The target was a winged helix-turn-helix domain-containing protein from Bacteroidota.

Target sequence: MREFIARVRVIFRRNEEKARYSSPQSAQIIIAGLEIDVDKRKVMLRGERIELSPREFELIVLLASNPCRSYSRKQLLSLVWGYDFEGYEHTVNTRINRLRGKIETDVSSPTFILTTWGIGYRFNEEL

Starting nanobody, numbered sequentially along the chain: QVQLQESGGGLVQPGGSLRLSCAASGTLANLGLLGWYRQAPGKERELVASINRDSNTRYAESVEGRFTISRDNVKNTLYLQMNSLKPEDTAMYYCRDLITNSWGQGTQVTVSS

The two are predicted to dock like this:
């Protein structure tokens, strides 16, 4: 009776791996060398502290805690800035570019924060 | 700025159940990652459960199987269903918006025979 157990666990483990925004006793997200301490509002990348502005921190937490979701610029304005006005979408692009500059090894080939063409931005769910 | 208000706490016997609610007022834009925390007397505040916008949940080991976190996206209300309560669950319970770091004022849960 070999391992019927192993074959069943694959699907469940895949979902568990992608939902890495918390741990027992503390709120942390740890993915591919990026460590987000939500409780202390601190970010480490490969062992080095990364200084983020408040908006950059809120963006990375929102995206990394919802990796299966693409966010339009309008959605990000509303969720992070509280803006519902037209014409401020450039603010999102600017902040995403700054965030990528701080966490991506190559900003022209991002691996953490991806563009979903025609929609907006998402966190890479395949890390 | 989002304001959070917990309700549903109270005194309950061991083995009993309670349902906590957390209502947001003001701007609801930042309900992307929500959590319940608790603080027992003399202890640090600890994460009990969290839920993201897609309803993916995480639980502290001490409550898994007994507590269920959920959210109502229409009402932007966070819930904590607490079953099989134990004296160790006695604490002040807080809801938190983990994106903006906003906290509620707390609701007391007391489990006593």
């Amino acid at each position: 009776m070999r391992e019927f157990i192993a074959r069943v666990r694959v699907i469940f483990r895949r979902n568990e791996e992608k939902a890495r925004y918390s741990s027992p006793q503390s709120a942390q997200i740890i993915i591919a060398g990026l460590e987000i301490d939500v409780d202390k509002r601190k970010v480490m990348l490969r062992g080095e502290r990364i200084e983020l502005s408040p908006r950059e921190f809120e963006l990375i937490v929102l995206l990394a805690s919802n990796p299966c979701r693409s966010y339009s610029r309008k959605q990000l304005l509303s969720l992070v800035w509280g803006y519902d006005f037209e014409g401020y979408e450039h603010t999102v692009n600017t902040r995403i570019n700054r965030l990528r500059g701080k966490i991506e090894t190559d900003v022209s080939s991002p691996t953490f924060i991806l563009t979903t063409w025609g929609i907006g931005y998402r966190f890479n769910e395949e890390l | 700025q989002v304001q959070l208000q917990e309700s549903g706490g109270g005194l309950v016997q061991p083995g009993g159940s309670l349902r906590l609610s957390c209502a947001a007022s003001g701007t609801l834009a930042n309900l992307g990652l929500l959590g319940w925390y608790r603080q027992a007397p003399g202890k640090e505040r600890e994460l009990v459960a969290s839920i993201n916008r897609d309803s993916n949940t995480r639980y502290a080991e001490s409550v898994e199987g007994r507590f269920t976190i959920s959210r109502d996206n229409v009402k932007n209300t966070l819930y904590l269903q607490m079953n099989s309560l134990k004296p160790e669950d006695t604490a002040m319970y807080y809801c938190r918006d983990l994106i903006t770091n906003s906290w509620g004022q707390g609701t007391q849960v007391t489990v006593s025979s």

None of these binders was made or assayed; all structures and binding effects were computed.

## Variant 1

Our read on N56I + I99V + N101D was a large loss in predicted affinity. In the binder's CDR3, Ile99 had rested against the target's helical Glu58, Val61 and Leu62, and Asn101 against its Arg41; Asn56 in CDR2 had no stable contact. Valine may have filled the helix site less well, but the variant could not be docked reliably. The starting design remained the running best.

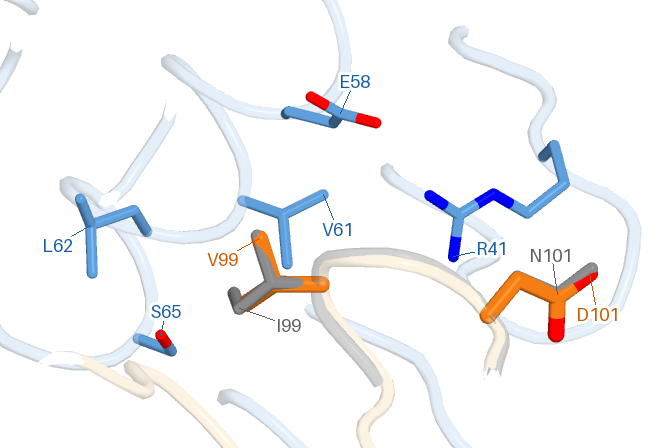
I99V and N101D overlaid on the earlier pose near target Arg41, Glu58, Val61 and Leu62, with old side chains gray, new ones orange and target residues blue. These views use one predicted model apiece and draw its polar contacts as dashes; the text goes by what most predictions agree on, which may be fewer bonds.

## Variant 2

After G32Y + S50L + D54N, predicted affinity was far lower than for the running best. The backbone of CDR1's Gly32 had hydrogen-bonded to target Asn66, and CDR2's Asp54 had formed a salt bridge with target Arg69; Ser50 had no lasting partner. Added bulk at 32 or lost charge at 54 could have hurt, though no dependable pose emerged.

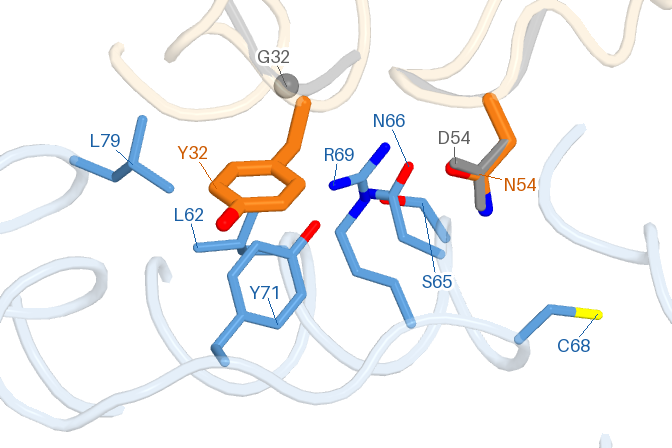
G32Y and D54N placed on the earlier pose near target Asn66, Arg69 and Leu79.

## Variant 3

Applied to the running best, D54E + T57N + I99F was predicted to be highly detrimental to binding, leaving the pose uncertain. Glutamate kept the charge that had paired with target Arg69 but lengthened its reach, and phenylalanine may have been too bulky for Ile99's helix site. Thr57 in CDR2 had made no steady contact.

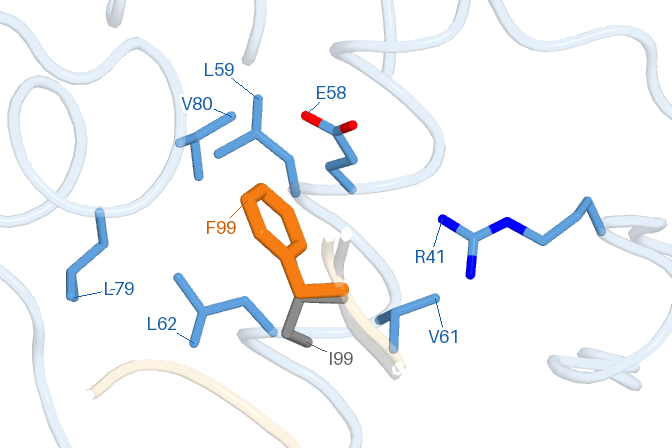
I99F overlaid on the earlier pose beside target Glu58, Val61 and Leu62.

## Variant 4

The S50K + I99T variant showed sharply reduced binding in the model and had no trustworthy pose. Threonine put a hydroxyl where isoleucine had met target Val61 and Leu62, plausibly a poor match for those nonpolar side chains. The new charge at binder position 50 could also have contributed.

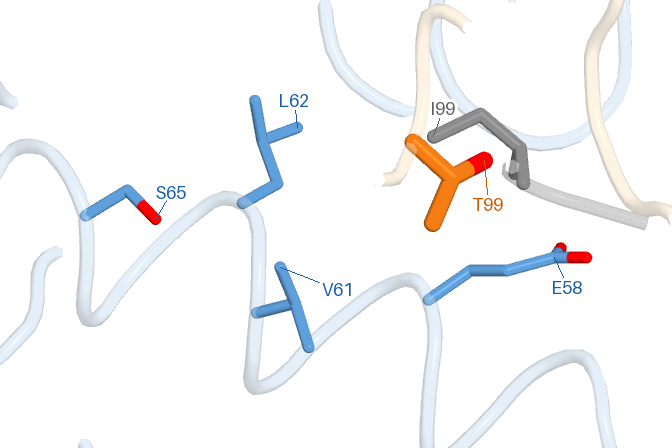
I99T with target Glu58, Val61, Leu62 and Ser65.

## Variant 5

Swapping in R58E + T100V left a much weaker predicted binder that could not be placed with confidence. Binder Arg58 in CDR2 had no stable contact, and Thr100 in CDR3 only grazed target Arg41 and Glu58. Those sparse contacts did not explain the loss.

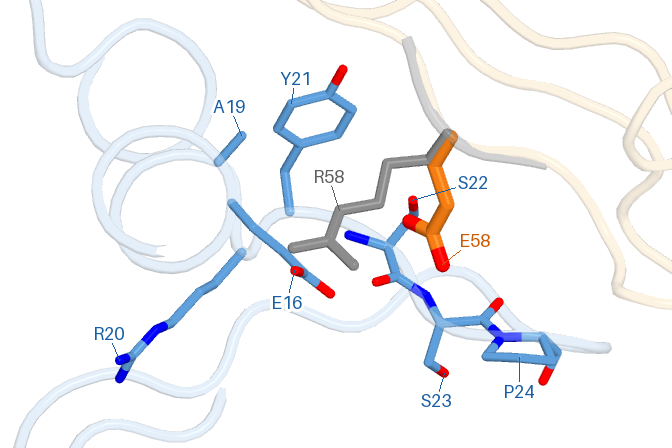
R58E set on the earlier pose, with target Arg20, Tyr21 and Ser22.

## Variant 6

For L33Y, predicted affinity came out about level with the running best. Leu33 in CDR1 had leaned on target Ser65, and the larger tyrosine reached Val61 on the same helix as well. The ring fitted but brought no clear benefit, so the starting design was kept.

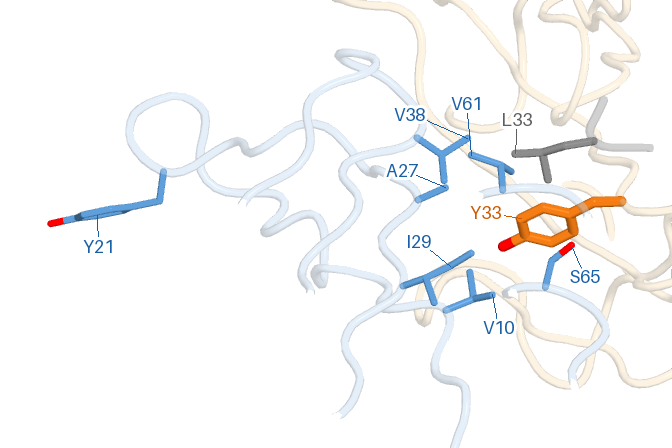
L33Y with target Val38, Val61 and Ser65.

## Variant 7

We read R53D + R96K as a loss in predicted affinity. In CDR2, Arg53 had hydrogen-bonded through its backbone to target Asn66 while lying against the like-charged Arg69. Asp53 instead formed a salt bridge with Arg69 and a hydrogen bond to target Tyr71. In CDR3, Lys96 preserved Arg96's salt bridge with target Asp39.

However, the pose shifted, and binder Asp54 lost its bridge to Arg69, while Ile99 lost its backbone hydrogen bond to target Arg41. The new pairing apparently displaced existing interactions, and neither change was kept.

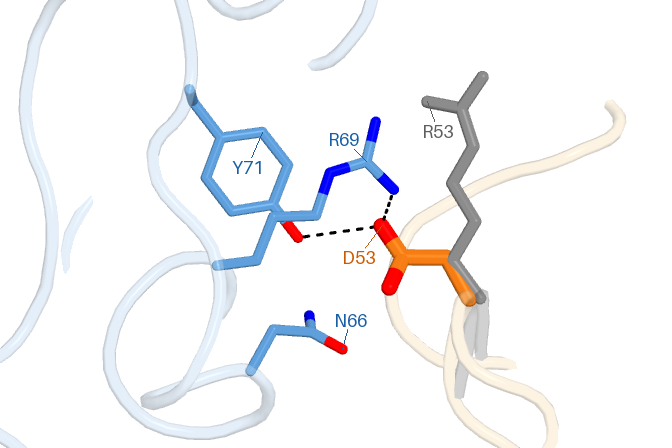
R53D with target Asn66, Arg69 and Tyr71, the old binder overlaid on the new pose.

## Variant 8

With N52T + R58Y + T100S, computed affinity fell steeply and the pose became unreliable. Asn52 in CDR2 had hydrogen-bonded to the backbone of target Ser65, which the shorter threonine might not have reached. The other two binder positions had contributed little direct contact.

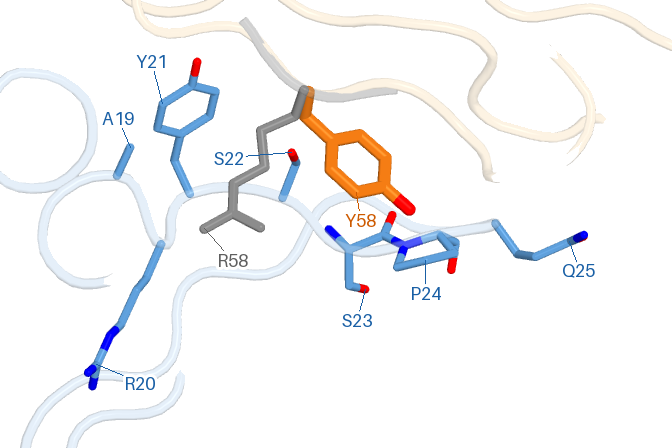
R58Y overlaid on the earlier pose, with target Tyr21, Ser22 and Ser23.

## Variant 9

On the running best, R58G + I99L was predicted to harm binding severely, and no convincing complex was found. Leucine is as hydrophobic as isoleucine but branches differently, so shape may have mattered against target Val61 and Leu62. Glycine could also have loosened the binder around position 58.

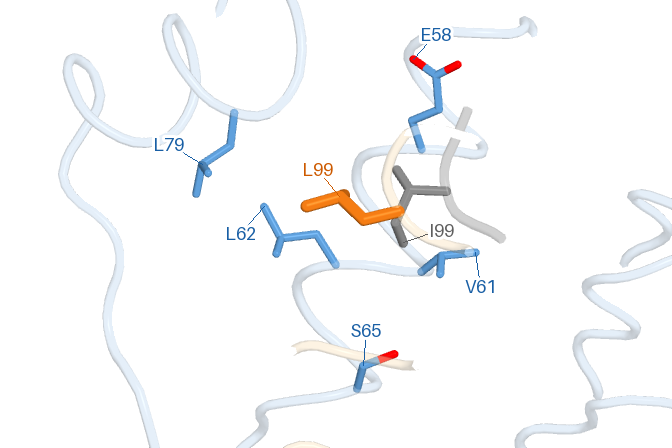
I99L with target Glu58, Val61 and Leu62.

## Variant 10

The G32L + I99L + N101D variant showed greatly reduced predicted binding, with no settled pose. It added bulk where Gly32 had bonded to target Asn66, reshaped the side chain on the target helix and put a negative charge by target Arg41. Any attraction from that charge evidently did not rescue the combination.

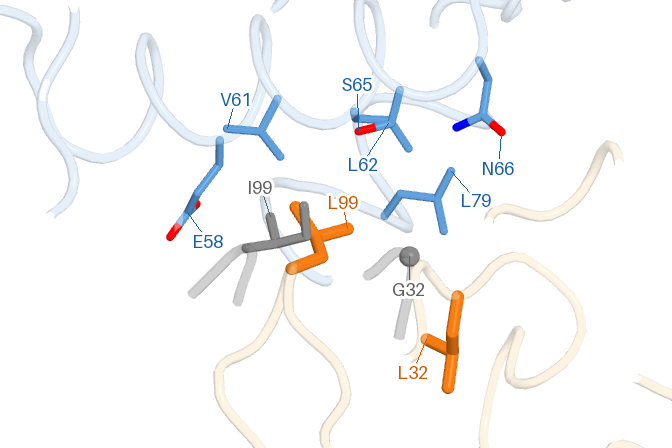
I99L and G32L with target Val61, Leu62, Asn66 and Leu79.

## Variant 11

Introducing N52S + R96K + L98K gave a far weaker modelled binder whose placement was unresolved. Leu98 in CDR3 had lain against target Val38, its backbone bonded to Arg41, so lysine brought positive charge to a nonpolar contact beside an arginine. Serine may also have missed Asn52's bond to target Ser65. Lys96 had managed to pair with target Asp39 in variant 7.

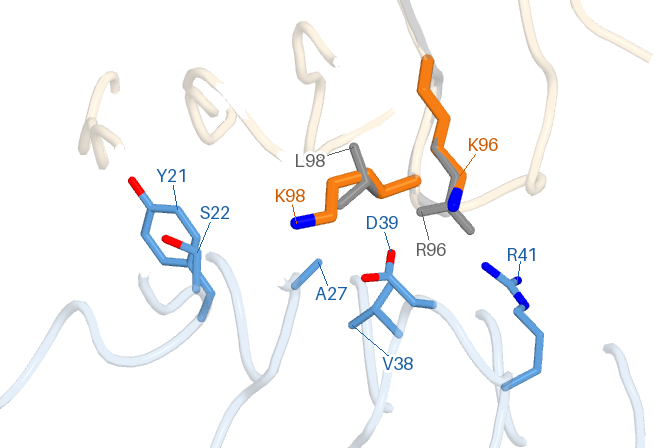
L98K and R96K laid over the earlier pose near target Val38, Asp39 and Arg41.

## Variant 12

The prediction for N52Q + R58T was a steep drop in affinity, without a credible pose. Glutamine retained Asn52's amide but extended it by one carbon, perhaps misaligning the bond to target Ser65. All three replacements of Asn52 had now accompanied large losses, though always alongside other changes.

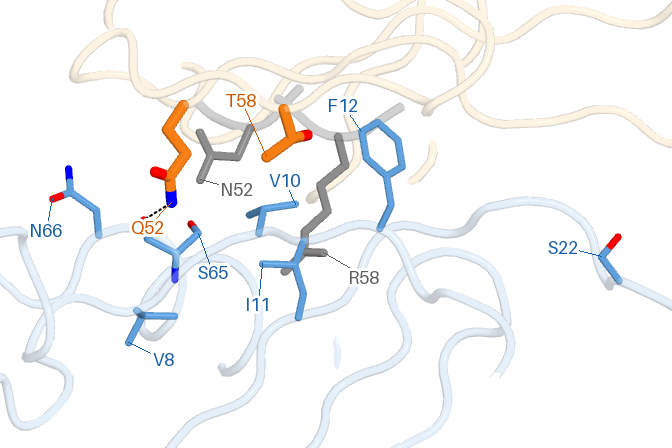
R58T and N52Q with target Ser22, Ser65 and Asn66.

## Variant 13

Our reading of G32P + R53M + R58N was a gain in predicted affinity. Pro32 gave up glycine's hydrogen bond to target Asn66 but nestled against the target's helical Leu62 and Leu79. Met53 kept its backbone bond to Asn66 and lay along target Asn66, Arg69 and Tyr71, without arginine's like charge. Binder Asn58 still had no steady partner.

Added nonpolar contact and reduced repulsion were plausible causes, though no change was isolated. All three were carried into the new running best.

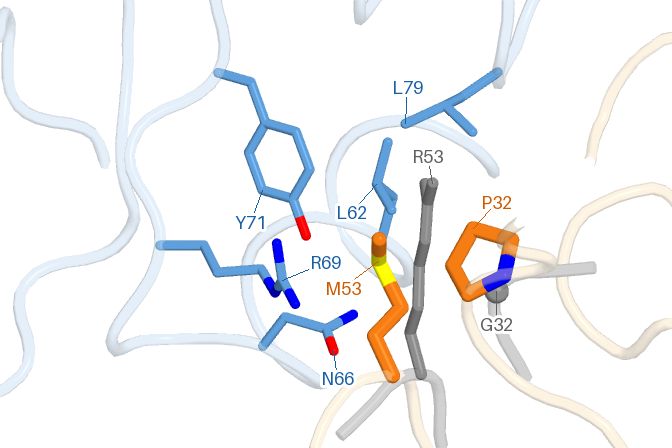
R53M and G32P with target Leu62, Asn66, Arg69, Tyr71 and Leu79.

## Variant 14

After R96Y, expected affinity was far below that of the running best, and no reliable pose remained. Tyrosine could not replace Arg96's salt bridge with target Asp39. Because this change stood alone, it suggested that the bridge outweighed any repulsion from nearby target Arg41, although the ring may also have fitted poorly. Arg96 stayed.

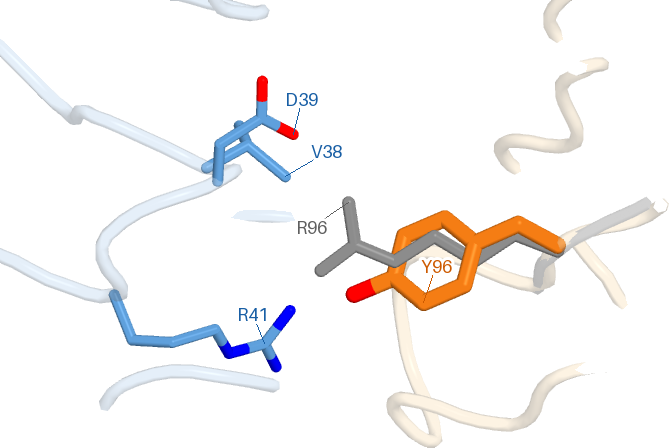
R96Y superimposed on the earlier pose beside target Val38, Asp39 and Arg41.

## Variant 15

Applied to the running best, L33Y + N56T was predicted to benefit binding. Tyr33 again added target Val61 to the Ser65 contact, while Thr56, like the asparagine before it, had no stable contact. Since L33Y had been neutral on the starting design, the gain could have reflected Thr56 or the new background, including neighbouring Pro32; the contacts did not settle this. Both changes were carried forward.

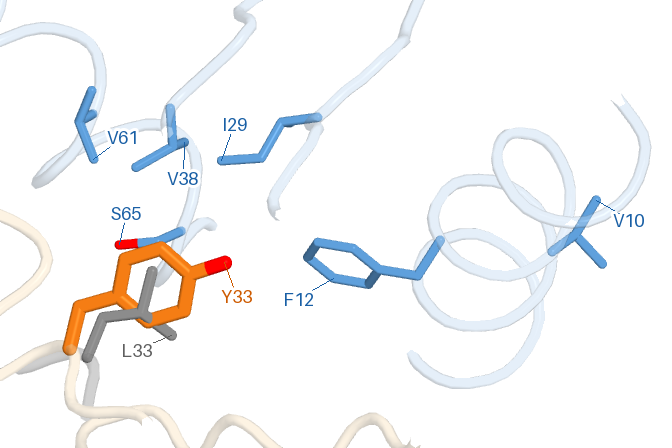
L33Y with target Val38, Val61 and Ser65.

## Variant 16

The L28N variant showed improved predicted binding over the running best. Leu28 in CDR1 had no lasting contact, whereas asparagine's amide hydrogen-bonded to Ser78 on a target helix. The pose shifted, and Pro32 gained a backbone hydrogen bond to target Asn66. A polar side chain seemed to suit this spot, and the change was kept.

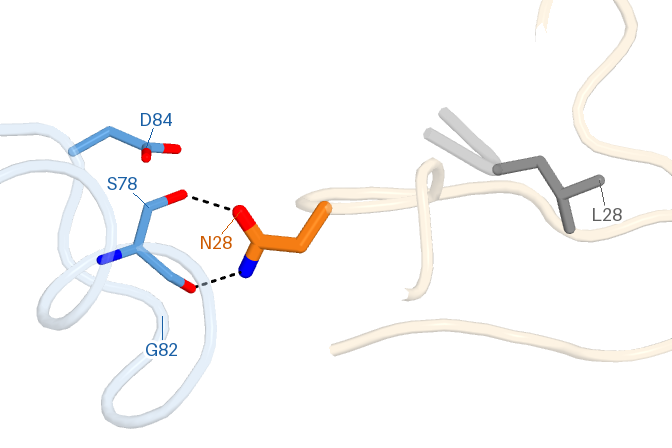
L28N with target Ser78, Gly82 and Asp84, the old binder overlaid on the new pose.

## Overall best and what the predictions favored

Variant 16 was the overall best. It carried L28N + G32P + L33Y + R53M + N56T + R58N, had a confidently modelled interface and was predicted to bind far better than the starting design.

Final sequence: QVQLQESGGGLVQPGGSLRLSCAASGTNANLPYLGWYRQAPGKERELVASINMDSTTNYAESVEGRFTISRDNVKNTLYLQMNSLKPEDTAMYYCRDLITNSWGQGTQVTVSS

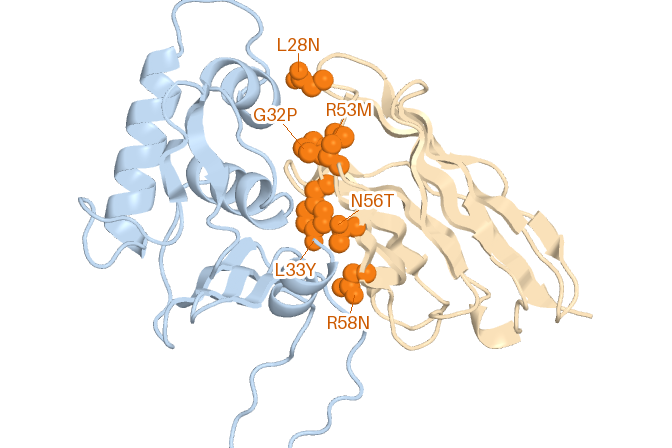
The final complex, with the target pale blue, the binder pale orange and side chains that differ from the start as orange spheres.

The predictions favored a closely fitting, largely nonpolar surface against the target's helices: binder Ile99 on Glu58, Val61 and Leu62, Pro32 on Leu62 and Leu79, and Tyr33 on Val61 and Ser65. Binder Leu98 covered target Val38, and the backbones of 98 and 99 bonded to target Arg41.

Around these, they favored a positive side chain at binder position 96 for target Asp39, an acid at 54 and a neutral methionine at 53 for target Arg69, and asparagines at 28 and 52 for target Ser78 and the Ser65 backbone. The binder's framework Tyr37 and Leu47, never varied, met target Asp39 and Gln25 to Ala27, respectively.

The clearest thing to avoid was trading Arg96 for tyrosine. The predictions also disfavored replacing Ile99 or Asn52, putting a large side chain at 32, a lysine at 98 or a second acid at 53, although that evidence came only from combined changes.